The starting design is a nanobody (VHH) that has no reliably predicted position on its target, a ketosteroid isomerase-related protein from Actinomycetes. All structures and outcomes here reflect how a prediction model sees the interface, and none is a laboratory measurement.

Target sequence: MSSNVEIVRKMYSDLAEGNFDAIFEALAPDVEWAEPELEYLPYPGLTKGRDNVAAEVFAKIPGVYEKIEFIPEVLIDGGATVTVMGPATTKGPYGAAEHFRFAHVVRVEGGKVVRFDHFVDTHKIARTLSARPDSA

Starting nanobody: EVQLLESGGGEVQPGGSLRLSCAASGFTDDHYFTHWYRQAPGKQREWVSTIFRKGMTYYAESVKGRFTISRDNAKNTLYLQMSSLRAEDTAVYYCARVGPMFFSANVWGQGTLVTVKP

A model of the two together, with the target as the first chain:
Amino acid sequence: MSSNVEIVRKMYSDLAEGNFDAIFEALAPDVEWAEPELEYLPYPGLTKGRDNVAAEVFAKIPGVYEKIEFIPEVLIDGGATVTVMGPATTKGPYGAAEHFRFAHVVRVEGGKVVRFDHFVDTHKIARTLSARPDSA
Amino acid sequence: EVQLLESGGGEVQPGGSLRLSCAASGFTDDHYFTHWYRQAPGKQREWVSTIFRKGMTYYAESVKGRFTISRDNAKNTLYLQMSSLRAEDTAVYYCARVGPMFFSANVWGQGTLVTVKP
């Protein structure tokens, strides 16, 4: 219902359409973007600033994953905080695609995303990113 | 079907310059963002630079101030102007286009070799 939920919902449709400029326009200039730290991922655990999110996270995705997909099945309206849950698919360069459920916790202030937290199955992601074929 | 072909690689001396091109062919009516990557022997492919659909540009720290990404939409061509080249810039350089549908329509070129000699 809230405009915050609709801001966040639109980010997923923009992602599906590859409209990354619109995603970045939805981020506050000083946004905080949290990713899980994994050995095979080039992302910092925390990225500060919209330009840094574009460069350190989004621009690096094609070099890490062959496919990623996050389907927003449930959006929970917590006012300034929107929680999104749903199915995810990831495929790196090794092995089969992995499927798991994700959560995103997104804080919105003044119509802009000021904080994004990404929660995923790091074990399954690591399996698709590892170069070792027989050590699952 | 989109195909990407890199060109402009070669041998240069340290401190030299090269301009890489990436020509797109096939049906190319929508580019959401475009990248340069490189892969040195024995290393994983690493991101170099990105230009987004509306022209914002980003660079890996190792190349900031030395490399410039640009695009000519009329020619469907992506460029990487490299200057002040160093031995550690030696790699096969790839262009890549990220398509819609959750990064599932990515297209990669075949690569062009850049060798920076001592």

Residues are numbered sequentially along each chain, not by an antibody scheme. Every mutation is in the binder and is made on the template, the best design so far.

## Mutant 1

Q: What comes of removing three aromatic rings, with Y32A in CDR1 and F102G and F103G in CDR3?

A: The mutant ranks about level with the template, which is kept. Neither has a dependable pose, so there are no contacts to compare.

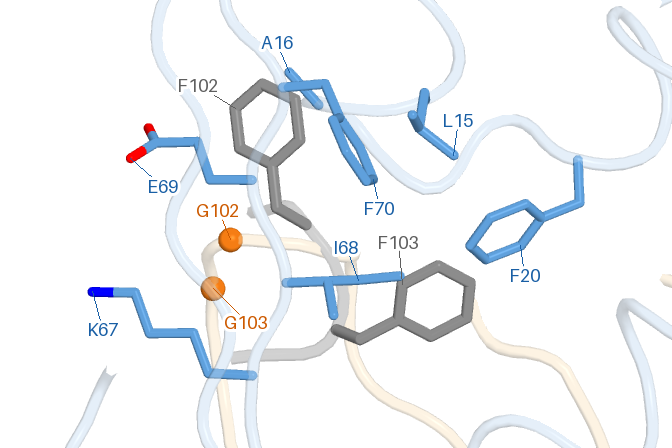
F102G and F103G near target L15, F20 and I68, with old side chains in gray, new ones in orange and target residues in blue. Here and below, any dashes link polar atoms that lie close in one sampled model; the text follows the consensus of the predictions, so the two can differ.

## Mutant 2

Q: What if the CDR3 aromatics grow instead, through F102Y and F103W?

A: Computed binding hardly changes, and the template stays. An added hydroxyl and a larger ring leave the binder's placement uncertain.

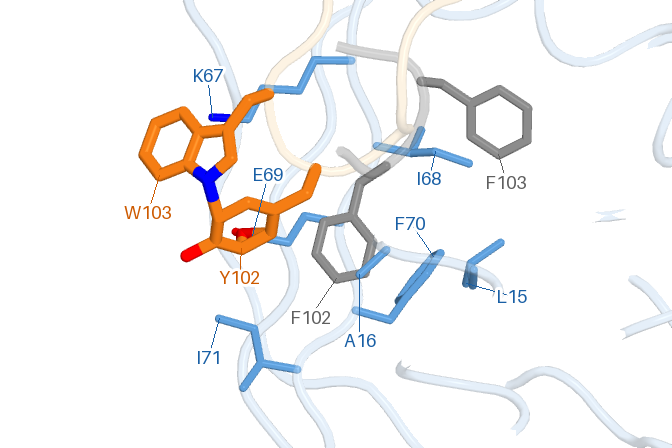
F102Y and F103W beside target L15, A16, I68 and F70.

## Mutant 3

Q: How does CDR3 respond to the hydrophobic trio M101L, F102I and S104W?

A: This set is predicted to impair binding and is dropped. With no reliable pose before or after, contacts cannot explain why.

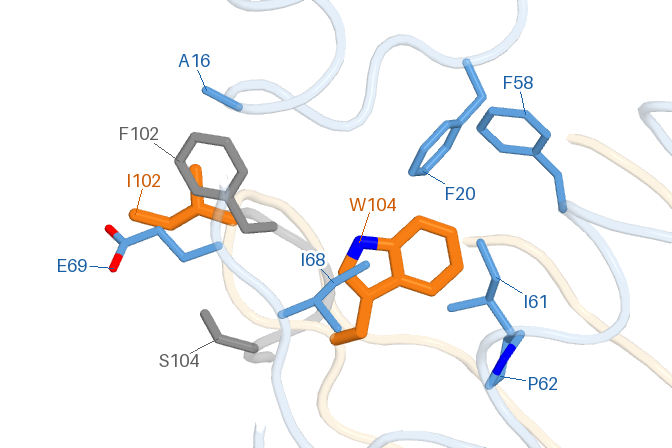
F102I and S104W with target F20, F58, P62 and I68.

## Mutant 4

Q: What does P100R do by trading a rigid CDR3 proline for a flexible, positive side chain?

A: The ranking is essentially unchanged. The binder still lacks a clear position, and the template keeps proline.

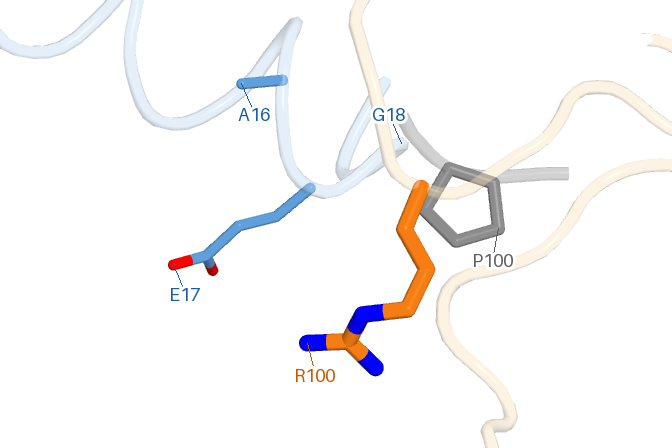
P100R near target A16, E17 and G18.

## Mutant 5

Q: What is the effect of F33M in CDR1?

A: It is predicted to improve binding, and this mutant becomes the template. A defined pose emerges, with binder M33 against F20 in a target helix. Methionine is hydrophobic but flexible, so it may fit where the rigid ring cannot.

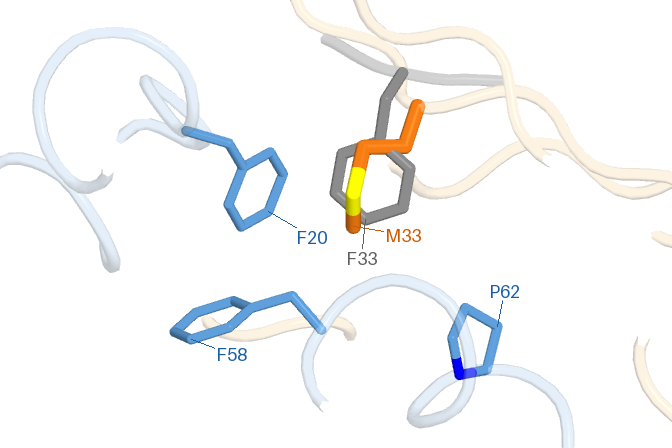
F33M with target F20, F58 and P62.

## Mutant 6

Q: What follows from shortening two side chains, with R53A in CDR2 and S104G in CDR3?

A: Computed binding holds steady, and neither mutation is kept. Binder R53 only grazes target N19 and D21, while A53 hydrogen bonds to D21 through its backbone. Position 104 stays in light contact with the target strand around E66 and K67. Both old side chains seem to contribute little here.

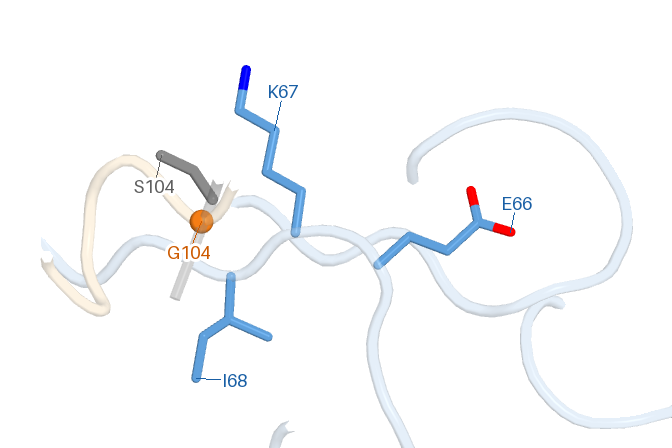
S104G alongside target E66, K67 and I68.

## Mutant 7

Q: How do Y58H in CDR2 and P100K in CDR3 fare together?

A: The pair ranks lower and is set aside. In the template, binder Y58 hydrogen bonds to target D51 and rests on D51, A54 and A55, while binder P100 skims target A16, E17 and G18. The mutant has no trustworthy pose, and either mutation could be responsible.

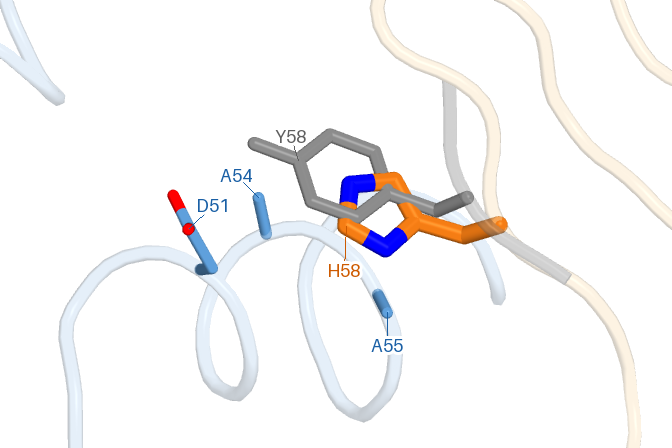
Y58H beside target D51, A54 and A55.

## Mutant 8

Q: What happens when M101G removes a CDR3 side chain?

A: Computed binding goes up, and G101 enters the template. The backbone hydrogen bond with target A16 survives, and neighboring binder P100 now packs against target E17. Glycine's small size and flexibility may let the loop settle closer.

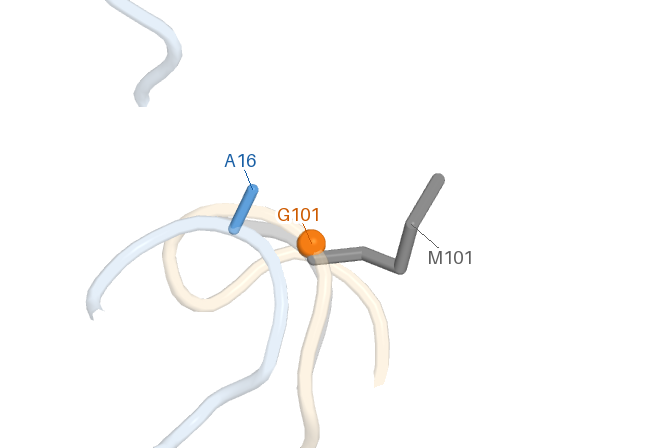
M101G next to target A16.

## Mutant 9

Q: What if F103G and S104V move hydrophobic bulk one step along CDR3?

A: Together they are predicted to boost binding, and both carry forward. Binder F103 lies against target L15, F20, F58, I61, P62 and I68, a patch that G103 only brushes. However, binder V104 spans target Y65 through I68, where serine packs against K67 alone. Binder F102 also gains target I68, and binder A105 gains target P62.

Valine favors extended backbones, which may suit the target strand, though the two mutations' effects cannot be separated.

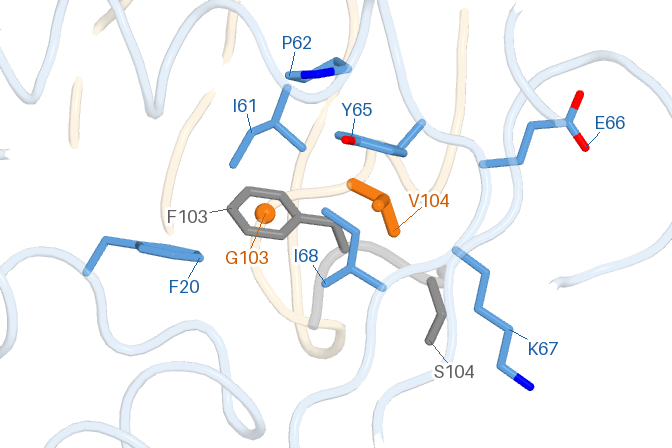
F103G and S104V with target F20, P62 and Y65 through I68.

## Mutant 10

Q: How does H35L, a nonpolar replacement in CDR1, affect the design?

A: It is predicted to diminish binding, so histidine stays. Binder H35 touches target A59 and P62, whereas leucine keeps only P62. Binder Y37 loses both its hydrogen bond to the target A59 backbone and its P62 contact, and binder F52 loses target A54. New packing by binder M33 and M56 apparently does not compensate.

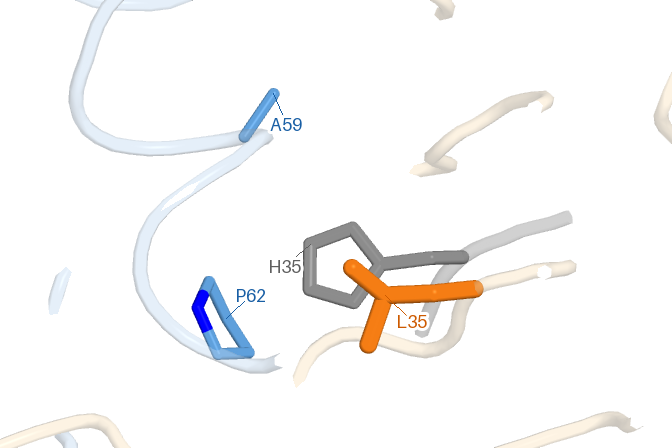
H35L near target A59 and P62.

## Mutant 11

Q: What does the extra hydroxyl of F102Y do in CDR3?

A: Predicted binding is much the same, and the template stands. Both rings lie on target L15, A16 and I68 through F70. Tyrosine hydrogen bonds to the F70 backbone, but the backbone bond with L15 disappears, perhaps an even trade. A new salt bridge between binder K54 and target E25 brings no evident net gain.

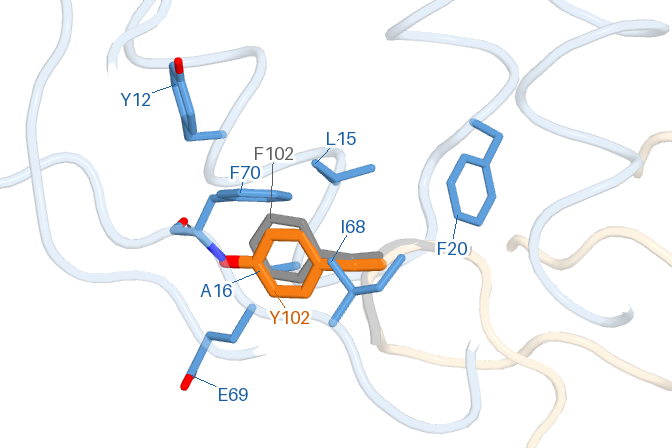
F102Y among target L15, A16, I68, E69 and F70.

## Mutant 12

Q: What results from combining F102S, A105Y and N106L in CDR3?

A: The mutant ranks higher and takes over as the template. The pose shifts, and binder S102 exchanges the ring's packing for hydrogen bonds to target E69 and, through its own backbone, K67. Binder position 105 moves from target P62 to K67, while binder L106 covers P62, where asparagine has no steady partner.

Binder F52 gains target F58 and binder R53 engages target D21, although binder H35 and Y37 lose contacts. Serine plausibly suits the charged strand and leucine the nonpolar proline, but the result belongs to all three mutations.

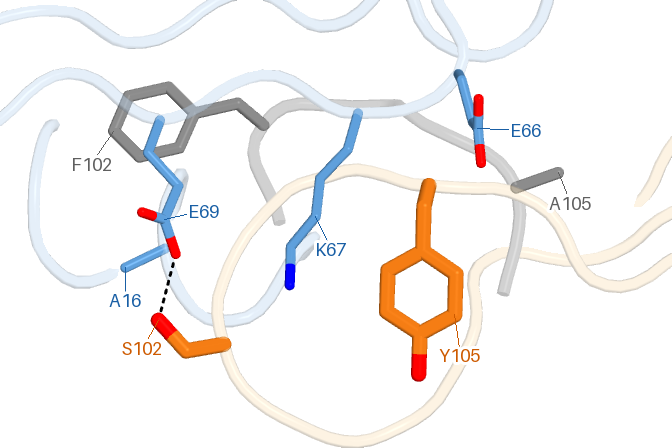
F102S and A105Y near target E66, K67 and E69, with the old binder laid onto the new pose.

## Mutant 13

Q: What about T34M in CDR1 with M56L and Y58A in CDR2?

A: Computed binding goes up, and all three join the template. Binder L56 keeps methionine's contact with target F24 and adds D51. Binder A58 gives up tyrosine's hydrogen bond to D51 and touches only target A55, so that bond appears dispensable. Position 34 has no lasting target contact in either form.

Elsewhere, binder M33 and Q44 gain hydrogen bonds to target D21 and Y94 respectively, and binder Y37 meets target G63. Binder F52 loses target F20, and binder K54 its backbone bond to D21. No single mutation can be credited.

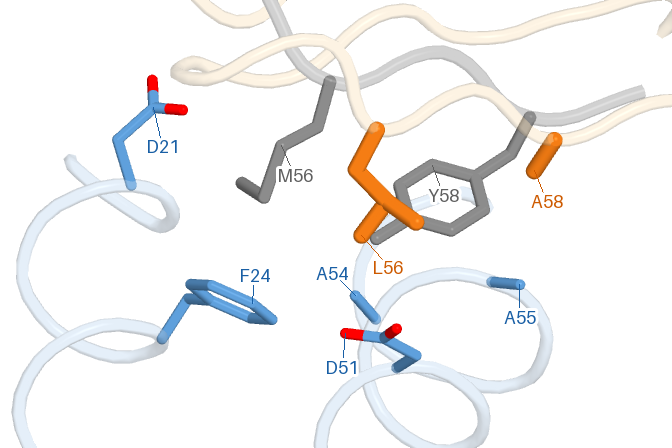
Y58A and M56L with target F24, D51, A54 and A55.

## Mutant 14

Q: Where do T50R and L56I in CDR2, plus V104I in CDR3, leave the design?

A: It ranks far lower, and the template is retained. There, binder T50 sits on target A59 and binder L56 on target F24 and D51. Binder V104 nestles among target L15, F20, P62 and I68, pairing its backbone with I68. The mutant cannot be placed reliably. Arginine may be too large, or either isoleucine the wrong shape.

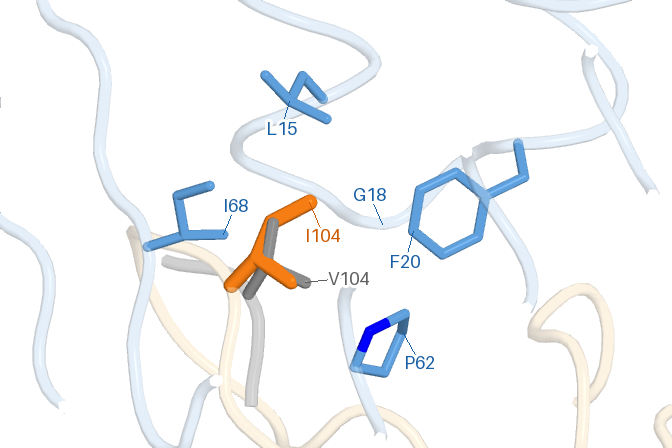
V104I among target L15, F20, P62 and I68.

## Mutant 15

Q: How do F52L and K54H in CDR2 perform with V98M in CDR3?

A: They are predicted to impair binding severely and are discarded. In the template, binder F52 covers target A54, F58 and A59, binder V98 meets target G18, and binder K54 scarcely reaches target E25. The mutant loses this defined pose. Removing the ring is one plausible cause, though the other mutations may contribute.

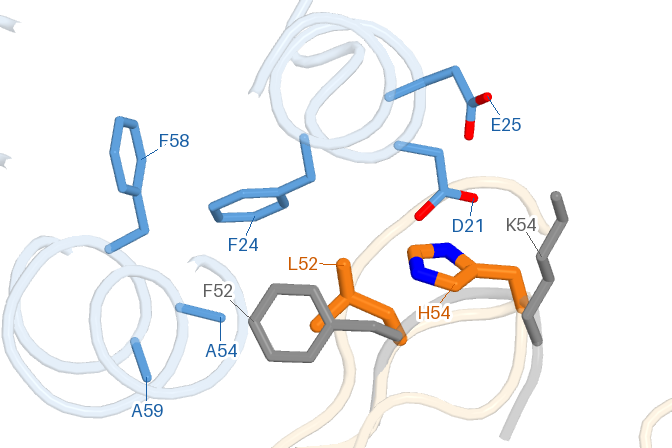
F52L and K54H near target E25, A54, F58 and A59.

## The resulting design

Mutant 13 is the best overall, ranking far higher than the start and with a confidently predicted interface. It carries F33M, T34M, M56L, Y58A, M101G, F102S, F103G, S104V, A105Y and N106L.

Final sequence: EVQLLESGGGEVQPGGSLRLSCAASGFTDDHYMMHWYRQAPGKQREWVSTIFRKGLTAYAESVKGRFTISRDNAKNTLYLQMSSLRAEDTAVYYCARVGPGSGVYLVWGQGTLVTVKP

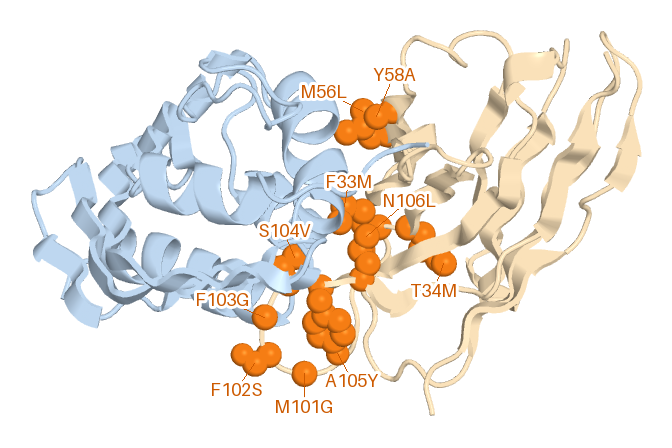
The whole final complex, with the target in pale blue, the binder in pale orange and side chains that differ from the start as orange spheres.

## What this target wants

The predictions favor moderately sized hydrophobic side chains on the patch around target F20 and P62, supplied by binder M33, V104 and L106. They also favor glycine at binder 101 and, alongside V104, at 103. Only F33M and M101G show their benefit as single mutations.

Along the target strand from K67 to E69, the favored binder offers backbone hydrogen bonds, a small polar S102 and an aromatic Y105. On the target helices, it places H35, a small T50 and an aromatic F52 against target A59, sets an aliphatic L56 on target F24, and bonds to target D21 through the CDR1 and CDR2 backbones.

The predictions argue against leucine at binder 35 and give no reward for simply enlarging the CDR3 aromatics. The largest losses come from combinations that alter T50, L56 and V104, or F52, K54 and V98, so those binder positions call for caution.